Minibinder design against a bacterial Nudix hydrolase domain-containing protein

Target sequence: MKDIFVDIVDDKDEVIYAIALPQVIENGLLKQIRMVKLFIKNYDKELLLCRNALAKKGDDLFDVPLTAIVHVGETYEEALHRTVLEVFGIDITELPYHALGKLSAEDGLDCFTEVFELTFNELPDFSQTKFNDFFWEKPLDIITQLAKTGEGEKALSVCLKHFYFDCVNSISC

Starting binder sequence: MEELFSQLNLSLFLVMFGYLEAEVFPEIAGMVEELIEELDEDDEDDRKLIEVLRSGEVTDETVPLIRSRMQRWHNRVAAR

Backbone model:
């Protein structure tokens, strides 16, 4: 396999230099790479949840449909466009999507991550992925269930609370 | 611990999704050993994770399991 190169960023999400991905691990620089995540929402405002087919029964975790690494020289949006096309065969620029926001390790993620939402009212083609279980659920129901069971990826819970649970509607806010 | 957890979590993700291959397994195994050292064998949740981390070598088959159990552990500890 050819090595993937990534940009290394500082604590302000500004690019410092680029290196090959195996060297990121060797040099302890994983906190300084960039990622994208994608939520998919249908017209009923349910989010698509996925489960990894490789996990054993009882170890399954819910996750977002797409998580990907930003390659050297890409913007977050360019990485999203590339990966959505590669994985789902979809030209996302012709569909209704938007950035929800960027999160960091201070928010509880592993590195700088820009999170996007696509409105898409059908199940994407997951044949290029390792996922084989798919569920549409309302965001608040997902948040509630994950809080009780812990059956979600850490980043999923962080993203859901940040973008889909508005603390303005909570007295504890 | 949080930095070590994040480095290991992201490393396992990279292997799961085909960005990295078996040549990085020694580094991942080293991070697993470091994580075991930071966990508390007297804590029930930490003990359960330690048992998983000690039970097998790092392979293409175990990487998703290790990551899932680390994530479940983190979610439980955060909820306490």
């Amino acid at each position: 396999m050819k090595d993937i190169f990534v940009d290394i960023v500082d604590d302000k999400d500004e690019v410092i230099y680029a290196i090959a991905l195996p060297q990121v691990i060797e040099n302890g620089l994983l906190k300084q790479i960039r990622m994208v995540k994608l939520f998919i929402k249908n017209y009923d405002k349910e989010l698509l949840l996925c489960r990894n087919a490789l996990a054993k029964k009882g170890d399954d975790l819910f996750d977002v449909p797409l998580t990907a690494i930003v390659h050297v020289g890409e913007t977050y949006e360019e990485a999203l466009h590339r990966t959505v096309l590669e994985v789902f065969g979809i030209d996302i620029t012709e569909l209704p999507y938007h950035a929800l926001g960027k999160l960091s390790a201070e928010d509880g993620l592993d590195c700088f991550t820009e999170v996007f939402e696509l409105t898409f009212n059908e199940l994407p083609d997951f044949s290029q992925t390792k996922f084989n279980d798919f569920f549409w659920e309302k965001p608040l129901d997902i948040i509630t269930q994950l809080a009780k069971t812990g059956e979600g990826e850490k980043a999923l819970s962080v993203c859901l609370k940040h973008f889909y649970f508005d603390c303005v509607n909570s007295i504890s806010c | 611990m949080e930095e070590l957890f994040s480095q290991l979590n992201l490393s396992l993700f990279l292997v799961m999704f085909g960005y990295l291959e078996a040549e990085v397994f020694p580094e991942i195994a080293g991070m697993v050993e470091e994580l075991i050292e930071e966990l508390d064998e007297d804590d029930e949740d930490d003990r359960k994770l330690i048992e998983v981390l000690r039970s097998g070598e790092v392979t293409d088959e175990t990487v998703p399991l290790i990551r899932s159990r680390m994530q479940r552990w983190h979610n439980r500890v955060a909820a306490r």

All structures and effects on binding described here are computational predictions, not measurements.

Trial 1. S11->A + Y19->F + R72->K ranked lower than the starting design. Without its hydroxyl, binder loop residue 19 kept target I4 and I69 but lost L21. In helix 4, K72 traded contact with target D59 and a backbone hydrogen bond to D60 for a salt bridge with D60. Position 11 remained peripheral, so the other changes were likelier causes.

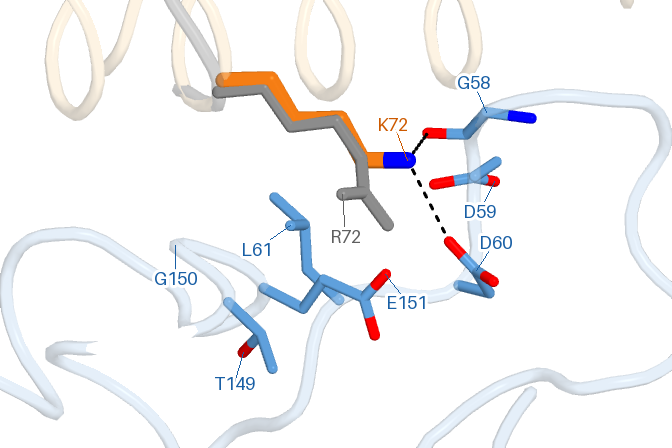
R72->K near target G58, D59, D60 and L61, with the old side chain gray, the new one orange and target residues blue. Throughout, dashed lines are the polar contacts of just the one model drawn; some don't hold up in repeat predictions, and the text doesn't count them.

Trial 2. F13->Y + L14->Q was predicted to impair binding severely. In binder helix 1, F13 had rested against target M35 and T67, and L14 against L21 and I69. The variant could not be placed reliably, perhaps because both changes brought polar groups to a largely hydrophobic surface.

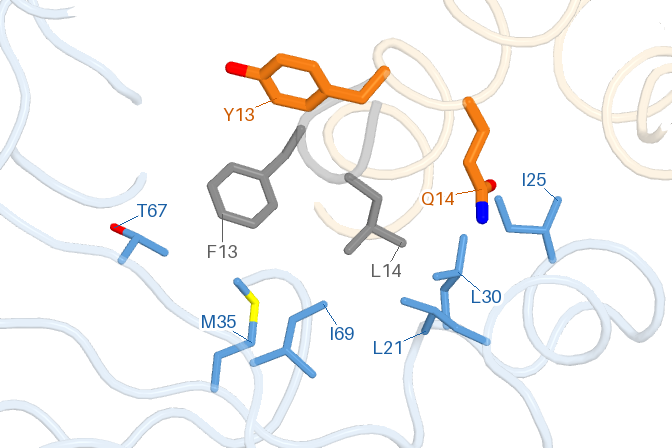
F13->Y + L14->Q overlaid on the earlier pose, with target L21, M35, T67 and I69.

Trial 3. S11->A + E27->T ranked higher and became the current lead. In binder helix 2, E27 had touched target I25 while sitting close to the like charge of target E26. Threonine kept the I25 contact without that repulsion, a plausible source of the gain. A11, like the serine, only grazed target I25 and L30.

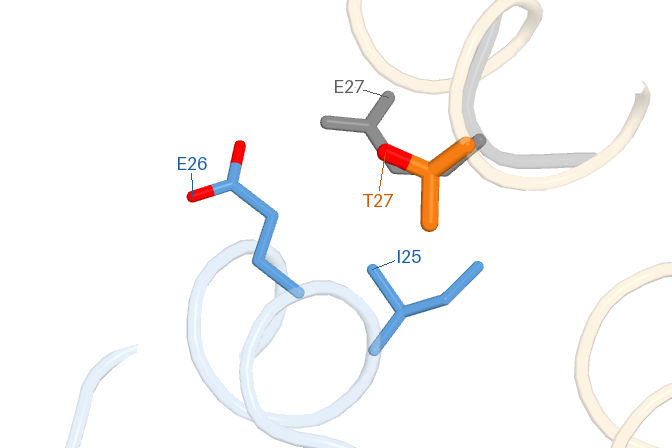
E27->T beside target I25 and E26.

Trial 4. With N9->S + Q71->N, predicted affinity was lower. Binder S9 lost the hydrogen bond from helix 1 to target D110. N71 still touched target L61 but gave up its hydrogen bonds to E153 and the K154 backbone. Binder L10 and F13 also lost hydrophobic contacts, and neither change could be singled out.

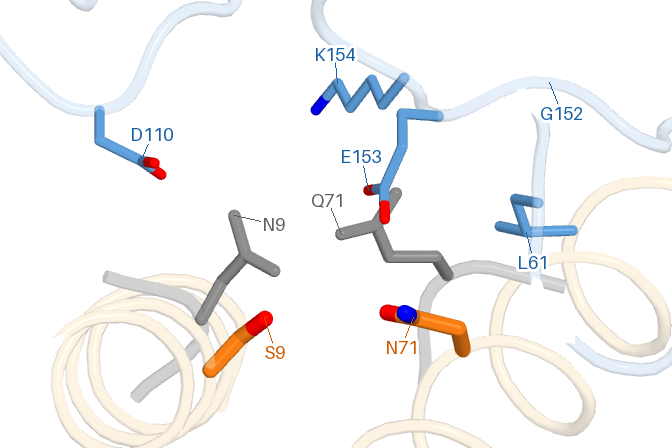
N9->S + Q71->N with target L61, D110, E153 and K154.

Trial 5. Q7->N + E21->Y ranked far lower. Binder Q7 had lain against target L30, and loop residue E21 against target M1. One side chain became shorter and the other bulkier, but with no dependable model of the complex, the cause remained unclear.

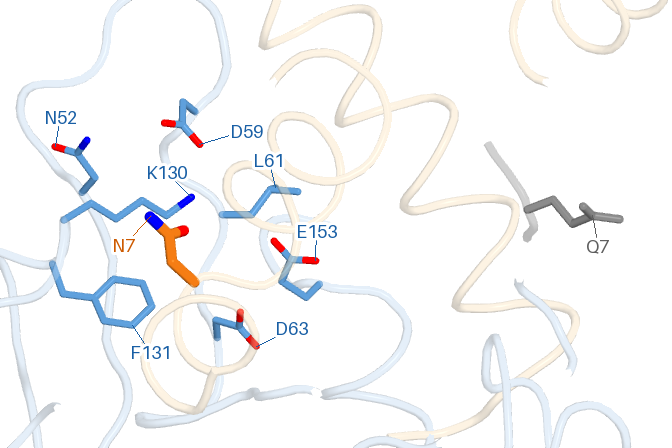
Q7->N superimposed on the earlier pose, with target N52, D59, L61 and K130.

Trial 6. E3->K + R72->K was predicted to be damaging. Reversing the charge at binder position 3 removed a salt bridge with target K31. K72 lay against target D59 and L61 but lacked the arginine's salt bridge with D60. Either lost charge pair could have mattered.

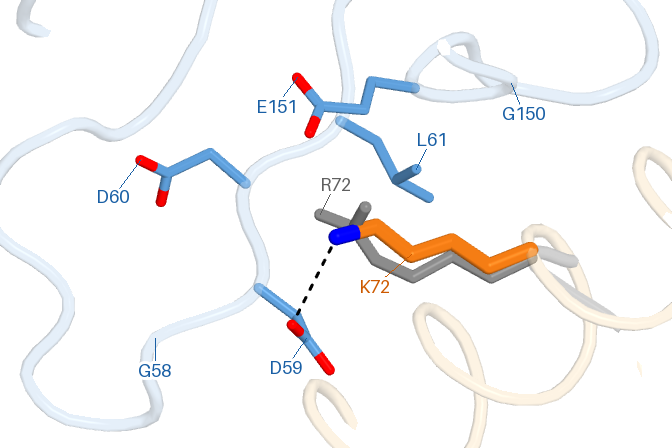
R72->K beside target D59, D60 and L61.

Trial 7. After L14->R + P64->E, the modelled interface deteriorated sharply, leaving no trustworthy binding position. Arginine put a charge where binder L14 had met the hydrophobic target L21. In helix 4, P64 had only brushed target D59, but a glutamate there may have been repelled by it.

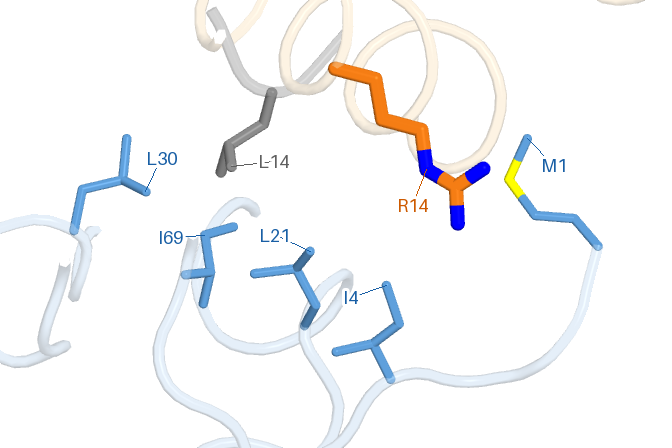
L14->R with target I4, L21, L30 and I69.

Trial 8. V24->W + S68->E ranked much lower. In binder helix 2, W24 spread from target I25 onto P22 and E26, while binder L10 and L20 lost hydrophobic contacts. E68 gave up a hydrogen bond to the target G58 backbone and brought a negative charge close to D59. Repulsion and excess bulk were both plausible causes.

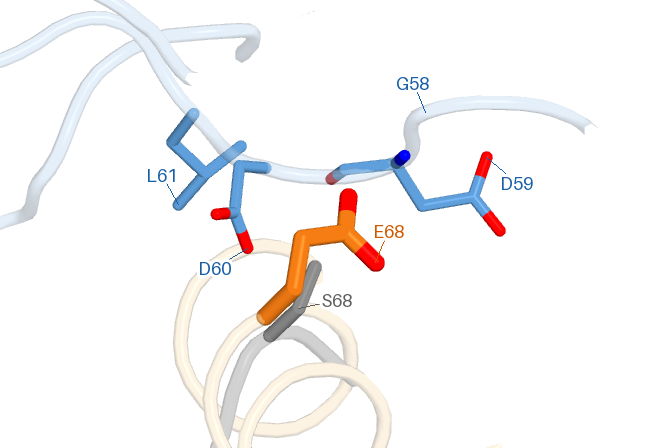
S68->E near target G58, D59, D60 and L61.

Trial 9. For E3->Q + Y19->D + E21->L, predicted affinity was far lower, and the binder's placement was uncertain. The changes removed the charge that paired with target K31, altered the residue touching M1, and replaced the ring lying on I4, L21 and I69. Aspartate seemed especially ill suited to that nonpolar patch.

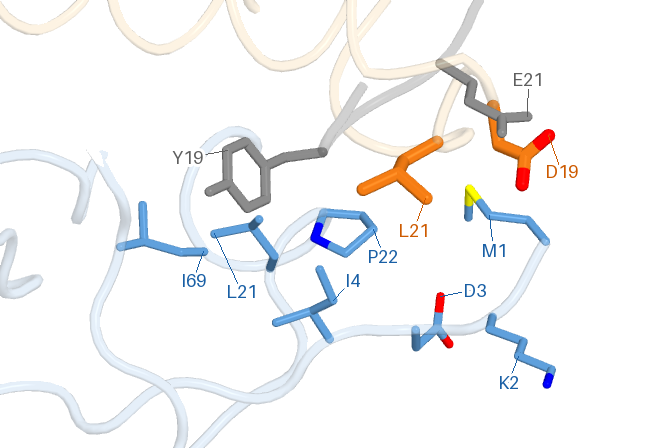
Y19->D + E21->L laid over the earlier pose, with target M1, I4, L21 and I69.

Trial 10. L10->G + R67->M was predicted to be highly damaging. Binder L10 had nestled among target L30, I33, M35 and D110; glycine left that space nearly empty and may have loosened helix 1. Binder S6 lost its hydrogen bond to D110, and the uncharged M67 could not replace the salt bridge with target E153.

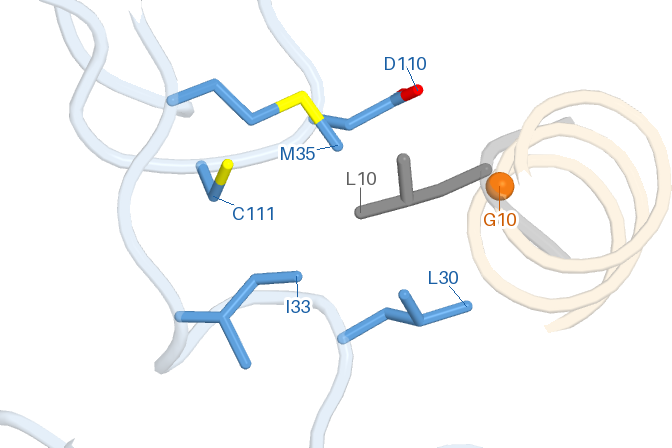
L10->G among target L30, I33, M35 and D110.

Trial 11. With E21->D + L65->H + S68->A, the modelled interface improved, and all three changes entered the current lead. In helix 4, L65 had hardly reached the target, whereas H65 touched target K56 and hydrogen-bonded to D59. A polar side chain probably suited this charged loop better. A68 stayed against D59 without the serine's bond to the G58 backbone, and D21 drew away from target M1.

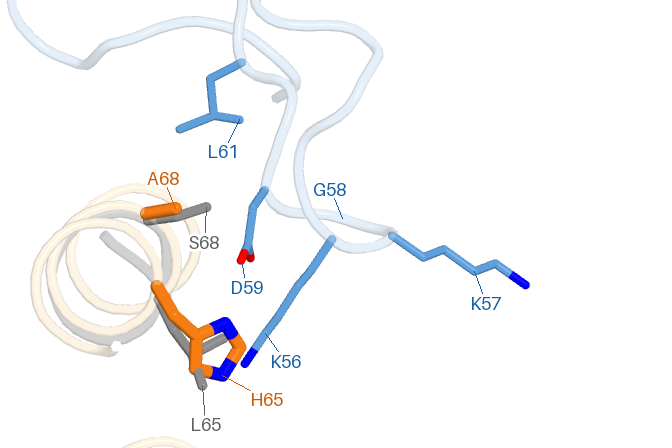
L65->H + S68->A along target K56, K57, G58 and D59.

Trial 12. L14->F + F17->G ranked lower. Binder F14 extended beyond target L21 to L30, I33, M35 and I69, but G17 lost the contact with target K130, and binder Y19 lost its hydrogen bond to the I69 backbone. Glycine at the end of helix 1 may have masked any benefit of the larger residue.

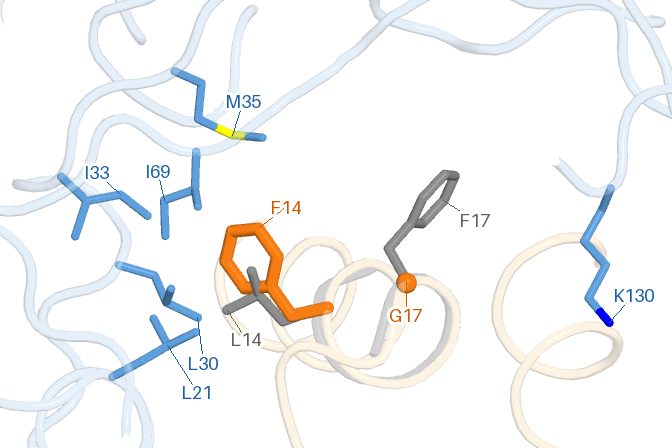
L14->F + F17->G with target L21, I33, M35, I69 and K130.

Trial 13. F5->H + F13->Y was predicted to impair binding greatly. Binder position 5 stayed at the fringe of target K154, and Y13 still met M35 and T67, although binder Q7 and Y19 lost hydrogen bonds to the target backbone. The contacts did not explain so large a drop, but together with trial 2 it suggested a poor fit for the added hydroxyl.

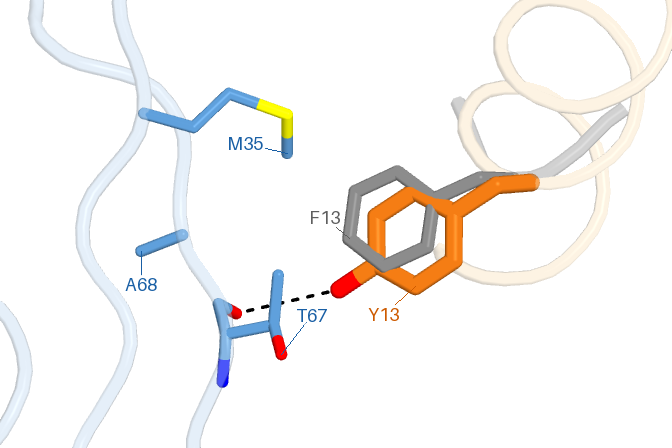
F13->Y against target M35, T67 and A68.

Trial 14. Y19->L + M31->F ranked far lower and yielded no credible complex. Leucine lacked both the ring and the hydroxyl of binder Y19, which had covered target I4, L21 and I69 and hydrogen-bonded to the I69 backbone. Binder M31 had scarcely touched target I25, though a bulkier residue could have disturbed helix 2.

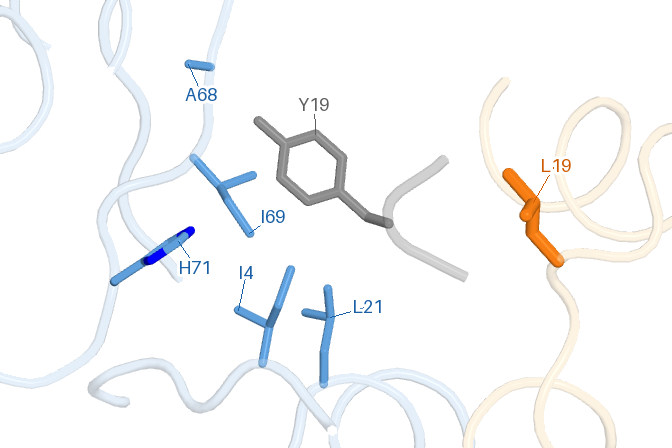
Y19->L overlaid on the earlier pose, with target I4, L21 and I69.

Trial 15. R69->F + R72->H + H74->N, all in helix 4, lowered predicted affinity. F69 lost the salt bridge with target D59 and a hydrogen bond to the K57 backbone. H72 kept target G58 and L61 but lost the salt bridge with E151, and N74 pulled back from K154. This acidic region appeared to prefer the arginines.

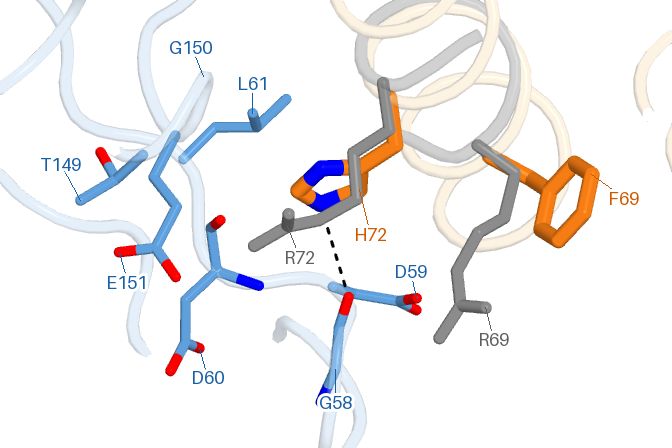
R69->F + R72->H near target G58, D59, L61 and E151.

Trial 16. L20->V + Q71->N was predicted to be advantageous and became the current lead. Binder V20 retained target L21, P22 and I25. N71 kept L61 and the bond to the K154 backbone, and added contact with E153. Binder S6 and N9 gained hydrogen bonds to target K154 and E153, respectively, so the shorter side chains may have allowed closer seating. Unlike in trial 4, N71 was accompanied by N9.

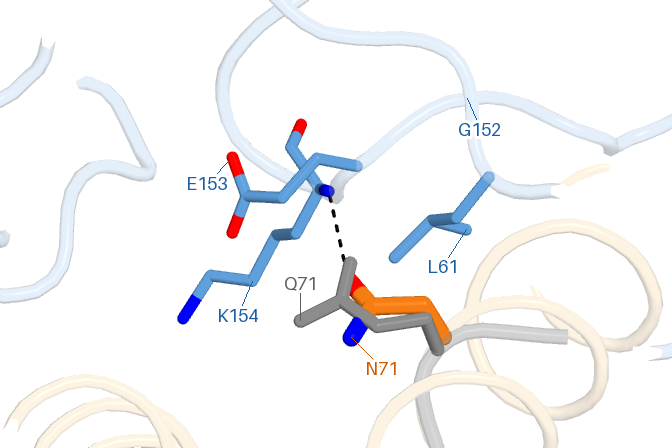
Q71->N beside target L61, E153 and K154.

Trial 17. N9->S + V20->L ranked far lower, with no reliable binding mode. Binder N9 had hydrogen-bonded to target D110 and E153, which serine was probably too short to span. Leucine at position 20, facing target L21, P22 and I25, had served in earlier leads, making N9->S the likelier cause, as trial 4 also hinted.

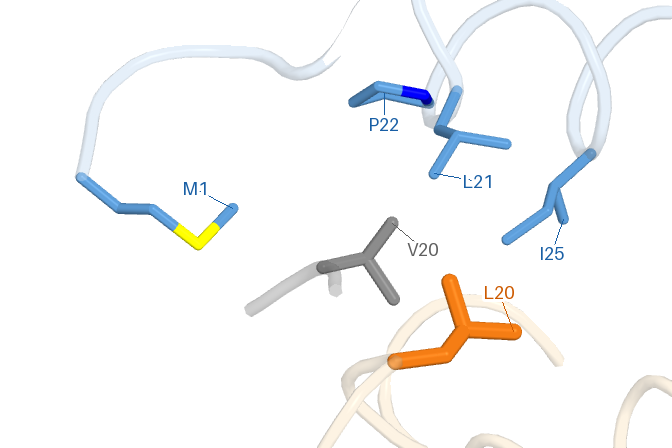
V20->L superimposed on the earlier pose, with target L21, P22 and I25.

The best design came from trial 16 and carried S11->A + L20->V + E21->D + E27->T + L65->H + S68->A + Q71->N. It ranked far higher than the start, with a confidently predicted interface.

Final binder sequence: MEELFSQLNLALFLVMFGYVDAEVFPTIAGMVEELIEELDEDDEDDRKLIEVLRSGEVTDETVPHIRARMNRWHNRVAAR

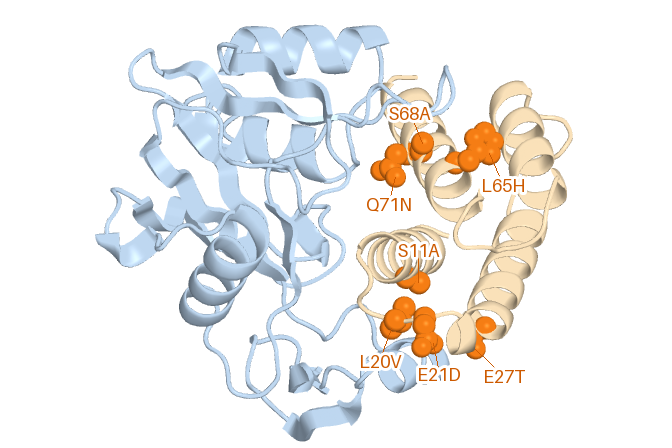
The final complex, with the target pale blue, the binder pale orange and side chains differing from the start as orange spheres.

No change was tested alone, so the preferences for individual positions are inferences. The predictions favor a hydrophobic center: binder L10 against target L30, I33 and M35, F13 against M35 and T67, and L14 and Y19 against L21 and I69, with Y19 also bonding to the I69 backbone. Compact V20, V24 and T27 suit the surface around target P22 and I25.

Around that center, the predictions favor polar partners: binder S6 and N9 for target D110, H65 and R69 for D59, R67 for E153, R72 for E151, and N71 for the K154 backbone, alongside a small residue at 68. They argue against acidic side chains near target E26 or D59, tyrosine at binder position 13, polar or charged residues at 14, glycine at 10, serine at 9, and replacing Y19 or R72.